Biochemist: The target is asparagine synthetase from Gammaproteobacteria, possibly just one domain: MSRVHYFLIPFLIQLAACQTLGEHTRAESLENILRSYEASIRWTSGQQAYNFLPPDHKDKEYKPVSKNIRVTHYEVVQGPTMLGEDKAIQTAVIQYVLQDSQILKEIIDKQEWRYDEEGEVWHLYSPVPTFN

The starting binder is an antibody Fv: VH: QVQLQQSGADLVRPGASVKLSCTASGFTFDDLLLHWVKQRPEQGLEWIGRIIPDLGITKYAPKFQDKATLTADTSSNTAYLQLSSLTSEDTAVYYCGRLPGDPSWGQGTTLTVSS VL: DIVMTQSQKLMSTSVGDRVSITCKASQIIDDNVAWYQQKPGQSPKPLIYLASIRHTGVPDRFTGSGSGTDFTLTINNVQSDDLADYFCLQWGIPPVTFGAGTKLELK

The predicted pose of the binder on its target:
Amino acid sequence: MSRVHYFLIPFLIQLAACQTLGEHTRAESLENILRSYEASIRWTSGQQAYNFLPPDHKDKEYKPVSKNIRVTHYEVVQGPTMLGEDKAIQTAVIQYVLQDSQILKEIIDKQEWRYDEEGEVWHLYSPVPTFN
Amino acid sequence: QVQLQQSGADLVRPGASVKLSCTASGFTFDDLLLHWVKQRPEQGLEWIGRIIPDLGITKYAPKFQDKATLTADTSSNTAYLQLSSLTSEDTAVYYCGRLPGDPSWGQGTTLTVSS
Amino acid sequence: DIVMTQSQKLMSTSVGDRVSITCKASQIIDDNVAWYQQKPGQSPKPLIYLASIRHTGVPDRFTGSGSGTDFTLTINNVQSDDLADYFCLQWGIPPVTFGAGTKLELK
């Protein structure tokens, strides 16, 4: 691409390329975050899931996870679906056991994710599931 | 306790379609998955699929994708299994149930496909 | 699809005996394995889930064990009421798949 140019045409091409590259990077970031979120639900019973909340939500919404809870299954059943460039939704099914009663339970987790342009990171804007 | 009540026995001819029902009480449909299972005499159990009633999200076993359609009506707490292009292979007992979260299964619906 | 194989279709036993019903998965799976009991004319009844956890109301003479590909339902002190078909199933990797069943009968 020549640097000696019509000011508007090269600038518009560069803007389109930056936006397209940003979308690919943003999509890869979403995939990585969703995989990390699944692991936080599956293997920490959701305790590390609070790290995915926006910084100003983490301390307000944190709840210690009971030792009585063991997550046994996580399955994405719809999505992720991008809504524009900065929002995504996803639905997952989570199964867990109450170890003291040996009751197996199942919940549907409807997730909303929003991209933080300044931090270049996705945050969870839906509640972290409570396993009762 | 969740209780699942299924529609009564049905006798149909090959080539027709049928719609079996499963009505829930003791909970709201918004909070669960509902599964459908086929059982043929001496051939065991086959998972047909599942539905999340309030979202309409379905998943089918591959062999049932062109045979079965799962729907739900949350206002009546009723889920439906529709079977199309019936053949003698569709003669079975059909169960609705909550795998694996709840021991409750419906009582089963016997479908007979006969010339 | 994951194939769940119950190699014995029929097992004969006596009251008071210990029997073990086996189920083999076609690939390594987590403990998302369940065992169901079915008596003639009845709906399947869950016995064991997560390979080893008894459902509420299941007598402790029923035990589940295993991991990876090999899973076992053990019935200690068999009672006449235990005459039934027994199915394993997996629900960790869709589609849900069942073993063909093992019929338990008394001699």
């Amino acid at each position: 691409m020549s640097r000696v140019h019509y000011f508007l045409i090269p600038f518009l091409i560069q803007l389109a390329a930056c936006q397209t590259l940003g979308e690919h990077t943003r999509a890869e970031s979403l995939e990585n975050i969703l995989r990390s979120y699944e692991a936080s639900i599956r293997w920490t019973s959701g305790q590390q899931a609070y790290n995915f909340l926006p910084p100003d939500h983490k301390d307000k919404e944190y709840k210690p996870v009971s030792k009585n809870i063991r997550v046994t299954h996580y399955e994405v059943v719809q999505g992720p679906t991008m809504l524009g460039e900065d929002k995504a939704i996803q639905t997952a099914v989570i199964q867990y056991v109450l170890q003291d009663s040996q009751i197996l339970k199942e919940i549907i987790d409807k997730q909303e994710w929003r991209y933080d342009e300044e931090g270049e990171v996705w945050h969870l804007y839906s509640p972290v599931p409570t396993f009762n | 306790q969740v209780q699942l009540q299924q529609s009564g026995a049905d006798l149909v001819r090959p080539g027709a379609s049928v719609k079996l029902s499963c009505t829930a009480s003791g909970f709201t449909f918004d909070d669960l998955l509902l599964h459908w299972v086929k059982q043929r005499p001496e051939q065991g159990l086959e998972w047909i699929g599942r539905i999340i009633p309030d979202l309409g999200i379905t998943k089918y076993a591959p062999k049932f994708q062109d045979k079965a359609t799962l729907t739900a009506d949350t206002s009546s707490n009723t889920a439906y299994l529709q079977l199309s292009s019936l053949t003698s292979e569709d003669t079975a007992v059909y169960y609705c149930g909550r795998l694996p979260g709840d021991p409750s299964w419906g009582q089963g619906t016997t479908l007979t496909v006969s010339s | 699809d994951i194939v769940m194989t119950q190699s014995q279709k029929l097992m004969s036993t006596s009251v008071g005996d210990r029997v073990s019903i086996t189920c083999k998965a076609s690939q390594i799976i987590d403990d998302n394995v369940a065992w169901y009991q079915q008596k003639p004319g009845q709906s399947p009844k869950p016995l064991i889930y997560l390979a080893s956890i008894r459902h509420t109301g299941v007598p402790d003479r029923f035990t589940g064990s295993g991991s990876g590909t090999d899973f076992t339902l053990t019935i200690n002190n068999v009672q006449s009421d235990d005459l039934a078909d027994y199915f394993c199933l997996q629900w960790g990797i869709p589609p849900v798949t069942f073993g063909a069943g093992t019929k338990l009968e008394l001699k």

Where does it sit?

Structural biologist: Across strands carrying nonpolar V77, V93, V97, L104 and I108 among charged R70, E75, K105, E106 and K110, and beside the helical R42. Target residues have no prefix; H: and L: mark the antibody's heavy and light chains, each numbered sequentially. All structures and binding effects here are inferred by computation, not observed. Each trial modifies the incumbent, the best design so far, and is compared with it.

Biochemist: The first mutation is H:P100V, in CDR-H3, where the proline rests on L104. What happens?

Structural biologist: Computed binding goes up, and this becomes the incumbent. Valine keeps L104 and also reaches Q95 and E106, so its branched side chain probably fills the space better.

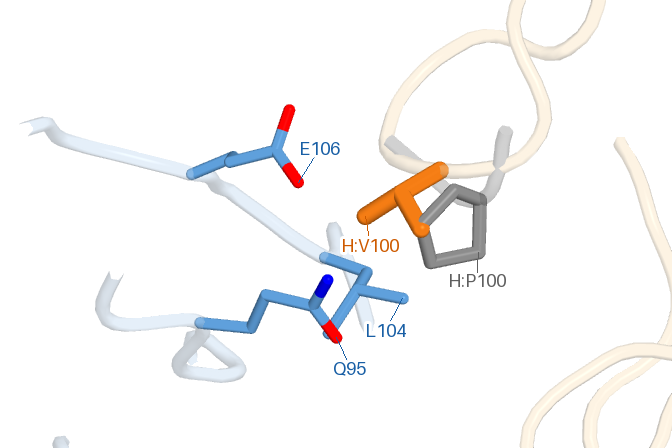
H:P100V near Q95, L104 and E106, with the old side chain gray, the new one orange and target residues blue. Each close-up shows one of several predicted models, with close polar atoms joined by dashes; the text counts only contacts that most of the models share.

Biochemist: And H:I57R? That CDR-H2 isoleucine lies against V77, Q78 and T91.

Structural biologist: It ranks far lower and is dropped. No reliable binding geometry emerges, so I can only suspect that a long, charged side chain suits this patch poorly.

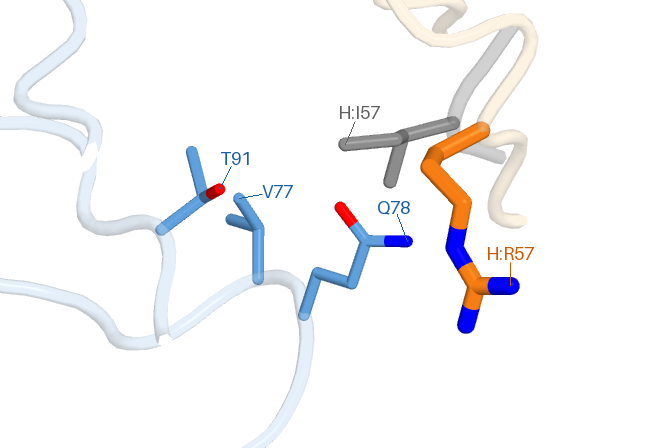
H:I57R with V77, Q78 and T91.

Biochemist: Next come H:G101E and L:N32L. The glycine hydrogen-bonds to L104, backbone to backbone, and the CDR-L1 asparagine to the T72 backbone.

Structural biologist: The pair is computed to be unfavorable. Glutamate keeps the backbone bond, touches I103 and forms a salt bridge with K105, but leucine finds no lasting contact. Losing the T72 bond may outweigh those gains.

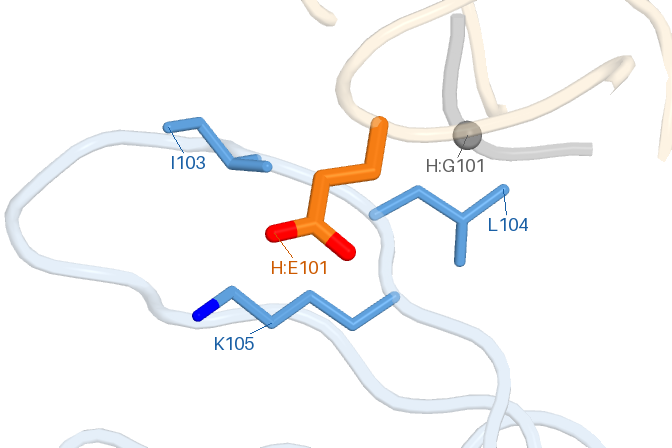
H:G101E with I103, L104 and K105.

Biochemist: What about H:D31P, H:L33P and H:L55D? In CDR-H1, H:D31 grazes E106 and I108, and H:L33 contacts V93 and E106; in CDR-H2, H:L55 leans on K110.

Structural biologist: Computed binding goes down. H:D55 gains a salt bridge to K110, but H:P33 loses V93 and H:P31 only brushes I108. Reduced packing or a loop stiffened by prolines could be responsible.

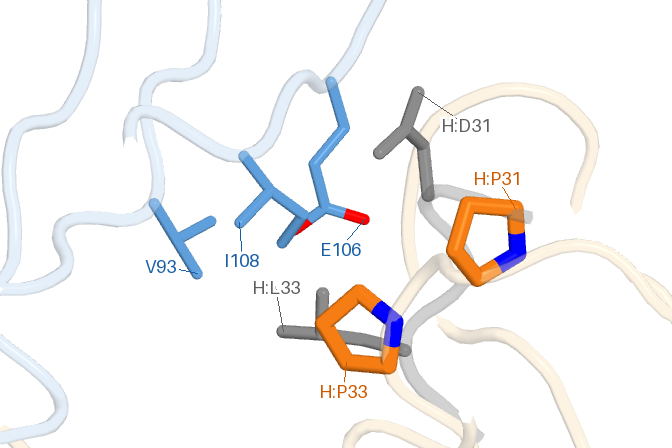
H:L33P and H:D31P with V93, E106 and I108.

Biochemist: Then H:V100S with L:Y49F. The valine contacts Q95, L104 and E106; the framework tyrosine lies on L104 and hydrogen-bonds to the Q102 backbone.

Structural biologist: This ranks lower. Serine hydrogen-bonds to Q95 and E106 but gives up L104, while phenylalanine keeps L104 without the Q102 bond. The new polar contacts apparently do not repay the losses.

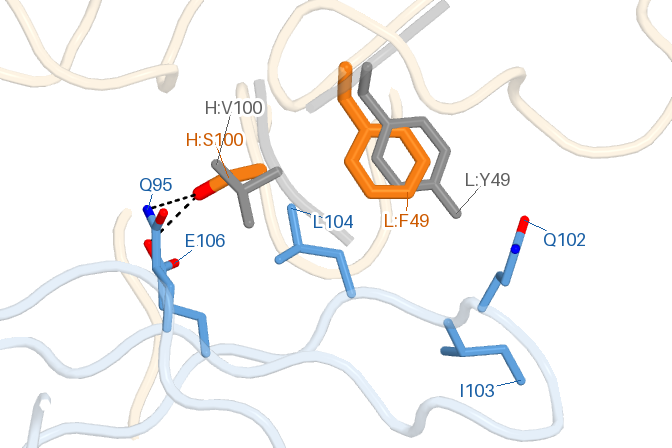
H:V100S and L:Y49F with Q95, Q102, I103, L104 and E106.

Biochemist: Now H:G101E comes with L:D31E. The glycine has its L104 backbone bond, and the CDR-L1 aspartate hardly reaches R70.

Structural biologist: The combination is computed to be favorable and becomes the incumbent. H:E101 lies along K105 and hydrogen-bonds to the E106 backbone. L:E31 forms a salt bridge with R70, plausibly thanks to its extra methylene. Either mutation could supply the gain.

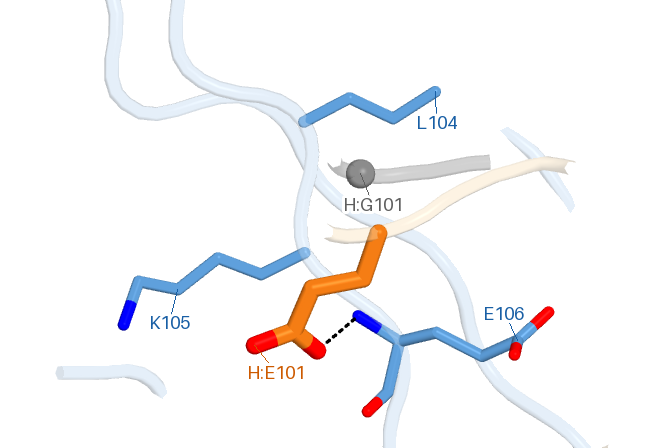
H:G101E with L104, K105 and E106.

Biochemist: How do H:L33N, H:V100E and L:Y49N fare? The leucine covers V93, E106 and I108, the valine Q95, L104 and E106. The tyrosine rests on L104 and bonds to the Q102 and L104 backbones.

Structural biologist: Computed binding goes down sharply, and the complex cannot be modelled with confidence. Lost nonpolar packing, or a new negative charge near E106, might explain it.

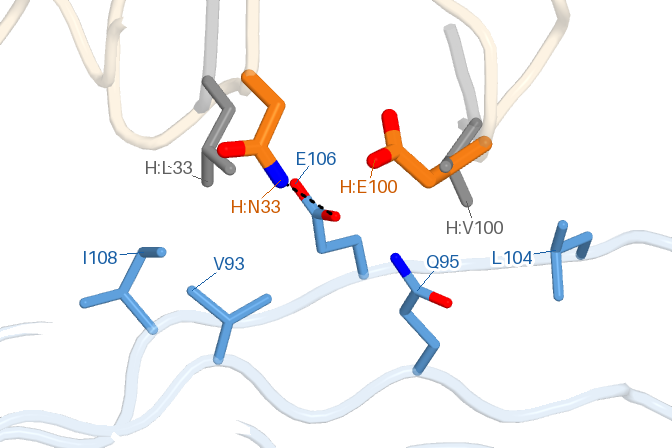
H:V100E and H:L33N with V93, Q95, L104, E106 and I108.

Biochemist: Take H:L99V, L:N32L and L:G92K. H:L99 has no persistent target contact, L:N32 bonds to the T72 backbone, and L:G92 in CDR-L3 skims H73.

Structural biologist: The set ranks lower. H:V99 makes no lasting contact either, and L:K92 only skims H73. L:L32 trades the hydrogen bond for packing against H73, possibly a poor exchange.

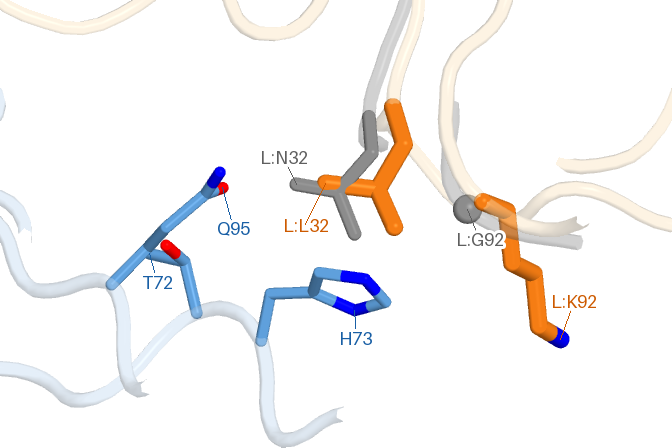
L:N32L and L:G92K with T72, H73 and Q95.

Biochemist: Next are H:D31M, H:L32V and L:Y49S. Both heavy-chain residues graze I108, the aspartate also K110. The tyrosine still has its L104 packing and its bonds to Q102 and L104.

Structural biologist: Computed binding goes up, giving a new incumbent. Methionine settles against I108 and K110, while H:V32 and L:S49 only brush I108 and L104, respectively. Salt bridges return between H:E101 and K105 and between L:D30 and R42. Methionine's flexible nonpolar chain may help, though no mutation is isolated. The tyrosine's contacts appear dispensable in this combination.

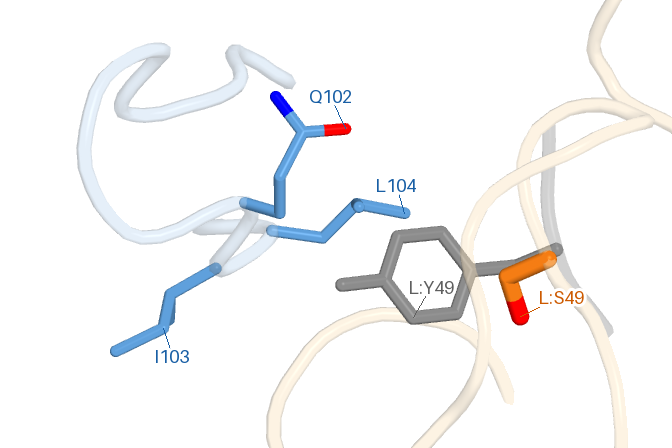
L:Y49S with Q102, I103 and L104.

Biochemist: What does L:L50S do alone? This CDR-L2 leucine sits against T72, V97 and L104.

Structural biologist: It is computed to be strongly unfavorable. Serine makes only glancing contact with T72 and Q95. It is probably too small and polar to cover V97 and L104.

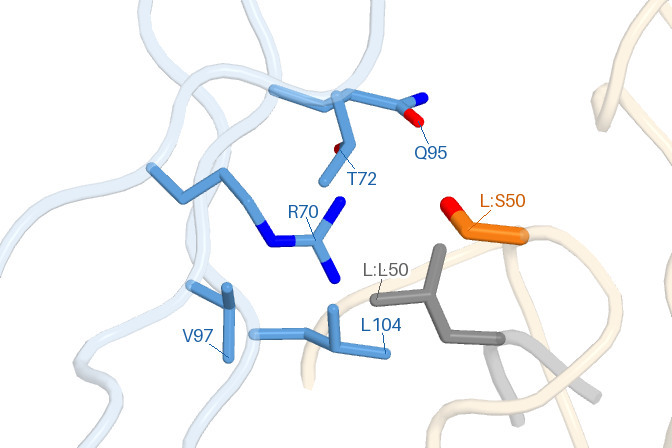
L:L50S with R70, T72, Q95, V97 and L104.

Biochemist: And H:M31N with L:I53T? The methionine contacts I108 and K110, the CDR-L2 isoleucine Q102 and L104.

Structural biologist: They rank far lower. Asparagine keeps I108 and bonds to its backbone, but loses K110. Threonine retains only Q102, and L:L50 also slips off L104. Thinner nonpolar coverage at either site could be the cause.

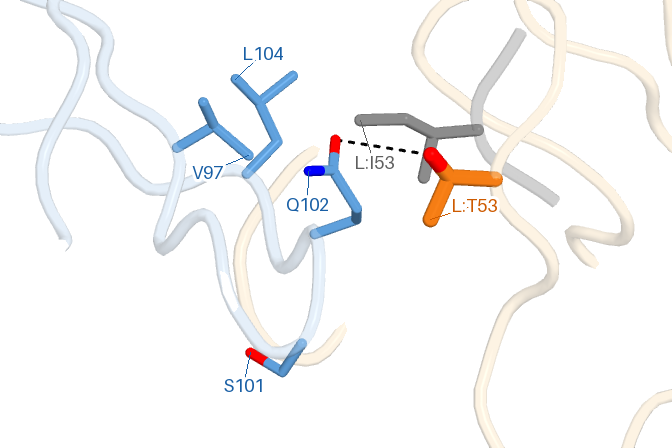
L:I53T with V97, S101, Q102 and L104.

Biochemist: Then H:L55Y and H:I57R, where the leucine meets K110 and the isoleucine spans V77, Q78 and T91?

Structural biologist: Computed binding goes down steeply. Tyrosine contacts T91 and K110, hydrogen-bonding to the latter; arginine bonds to Q78 but abandons V77 and T91. Since H:I57R also ranks far lower alone, it is the likelier cause.

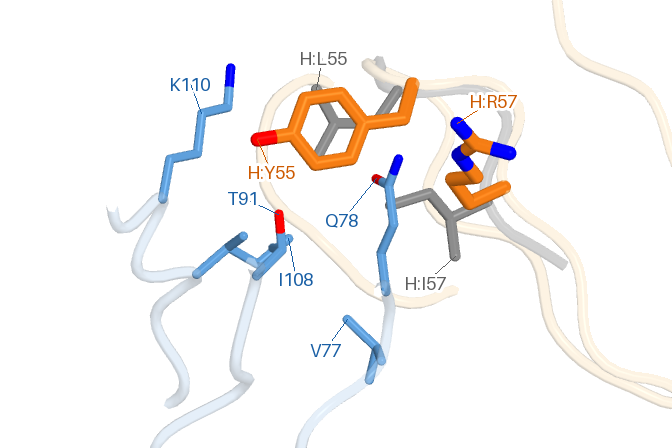
H:L55Y and H:I57R with V77, Q78, T91, I108 and K110.

Biochemist: Consider H:L33I with L:E31T. The leucine touches V93, E106 and I108, and the glutamate pairs with R70.

Structural biologist: This is computed to be unfavorable. Isoleucine misses I108, threonine has no stable contact, and the L:D30 bridge to R42 also goes. Altered branching, lost charge pairing or both may matter.

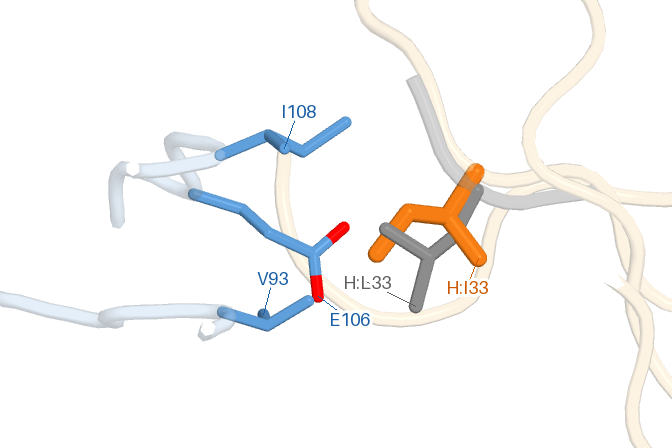
H:L33I with V93, E106 and I108.

Biochemist: What of H:T28S, L:I29V and L:N32L? Only the asparagine has a consistent target contact, its T72 backbone bond.

Structural biologist: The design ranks far lower. H:S28 and L:V29 remain without steady contacts, and L:L32 rests on T72 without the bond. H:K59 gains a salt bridge to E75, but H:V100 loses Q95 and H:E101 its E106 bond, suggesting a shifted fit.

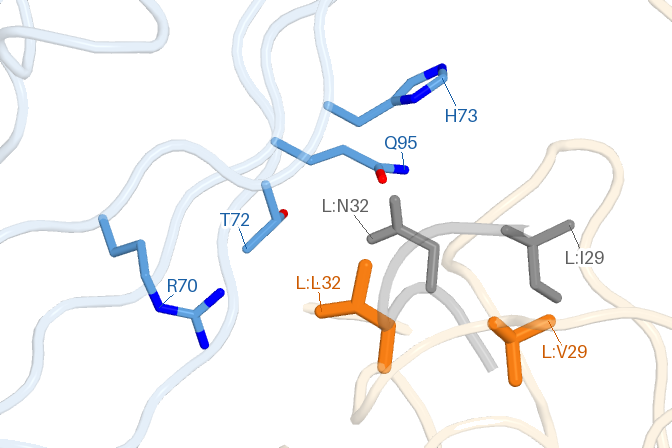
L:N32L and L:I29V with R70, T72, H73 and Q95.

Biochemist: And L:N32L by itself, replacing that same T72-bonded asparagine?

Structural biologist: Computed binding goes down a long way. Leucine again rests on T72, with the same CDR-H3 losses. Its side chain cannot hydrogen-bond, so the asparagine's bond probably helps position the antibody. That fits every trial containing L:N32L ranking lower.

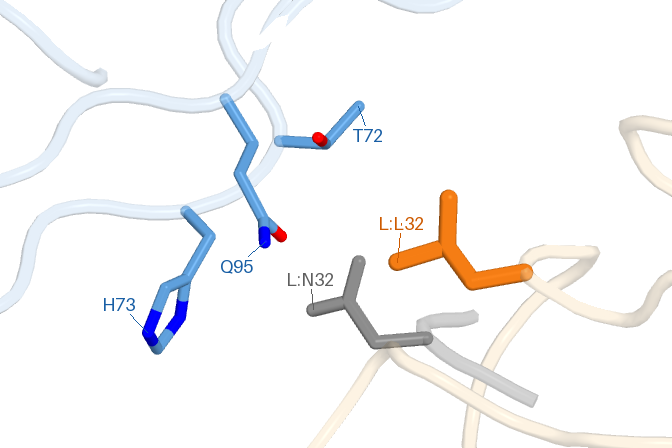
L:N32L with T72, H73 and Q95.

Biochemist: How about L:L50I and L:I53H? The leucine contacts T72, V97 and L104, the isoleucine Q102 and L104.

Structural biologist: Together they are computed to be highly unfavorable. L:I50 keeps the same partners, while histidine loses L104, as threonine did, and the R42 salt bridge disappears. Uncovering L104 may contribute, but the contacts do not fully explain so large a drop.

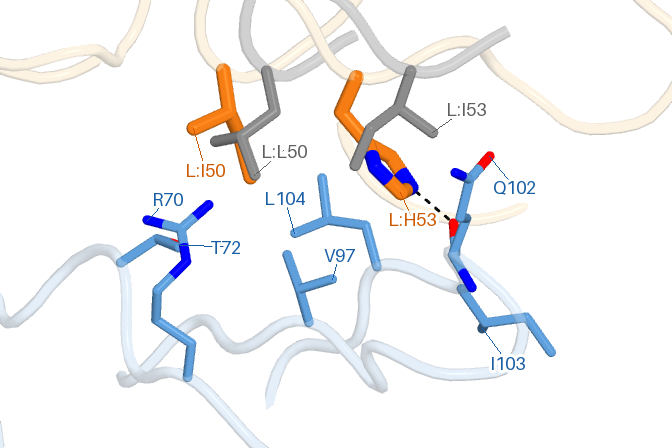
L:L50I and L:I53H with R70, T72, V97, Q102, I103 and L104.

Biochemist: Which design is best overall?

Structural biologist: The one carrying H:D31M, H:L32V, H:P100V, H:G101E, L:D31E and L:Y49S. It ranks far higher than the start, with a confidently predicted interface. Its sequence is: VH: QVQLQQSGADLVRPGASVKLSCTASGFTFDMVLLHWVKQRPEQGLEWIGRIIPDLGITKYAPKFQDKATLTADTSSNTAYLQLSSLTSEDTAVYYCGRLVEDPSWGQGTTLTVSS VL: DIVMTQSQKLMSTSVGDRVSITCKASQIIDENVAWYQQKPGQSPKPLISLASIRHTGVPDRFTGSGSGTDFTLTINNVQSDDLADYFCLQWGIPPVTFGAGTKLELK

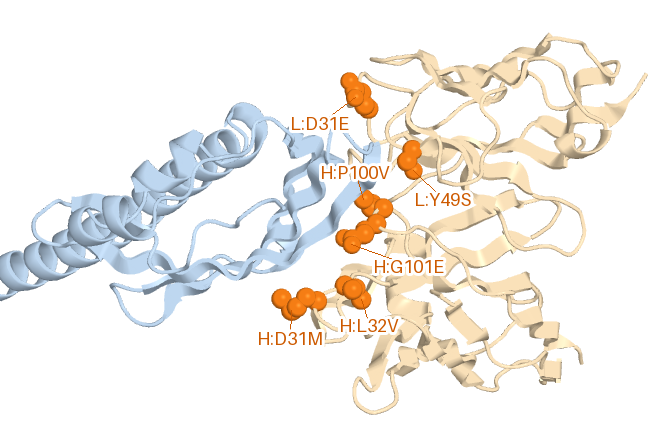
The whole final complex, target pale blue and binder pale orange, with side chains that differ from the start as orange spheres.

Biochemist: So what does this target want from a binder?

Structural biologist: The predictions favor aliphatic side chains over the strands: H:V100 and L:L50 around L104, and H:I57 over V77 and T91. L:I53 on L104, H:L33 on V93 and I108, and H:M31 on I108 and K110 fit that pattern, though they change only alongside other mutations.

They also favor a hydrogen-bonding asparagine at L:32 for the T72 backbone. Complementary charges complete the modelled interface: L:D30 with R42, L:E31 with R70, H:E101 with K105 and H:R50 with E75.

The clearest things to avoid are leucine at L:32, serine at L:50 and arginine at H:57. More broadly, the predictions tend to disfavor giving up nonpolar coverage of these strands, even for a new hydrogen bond or salt bridge.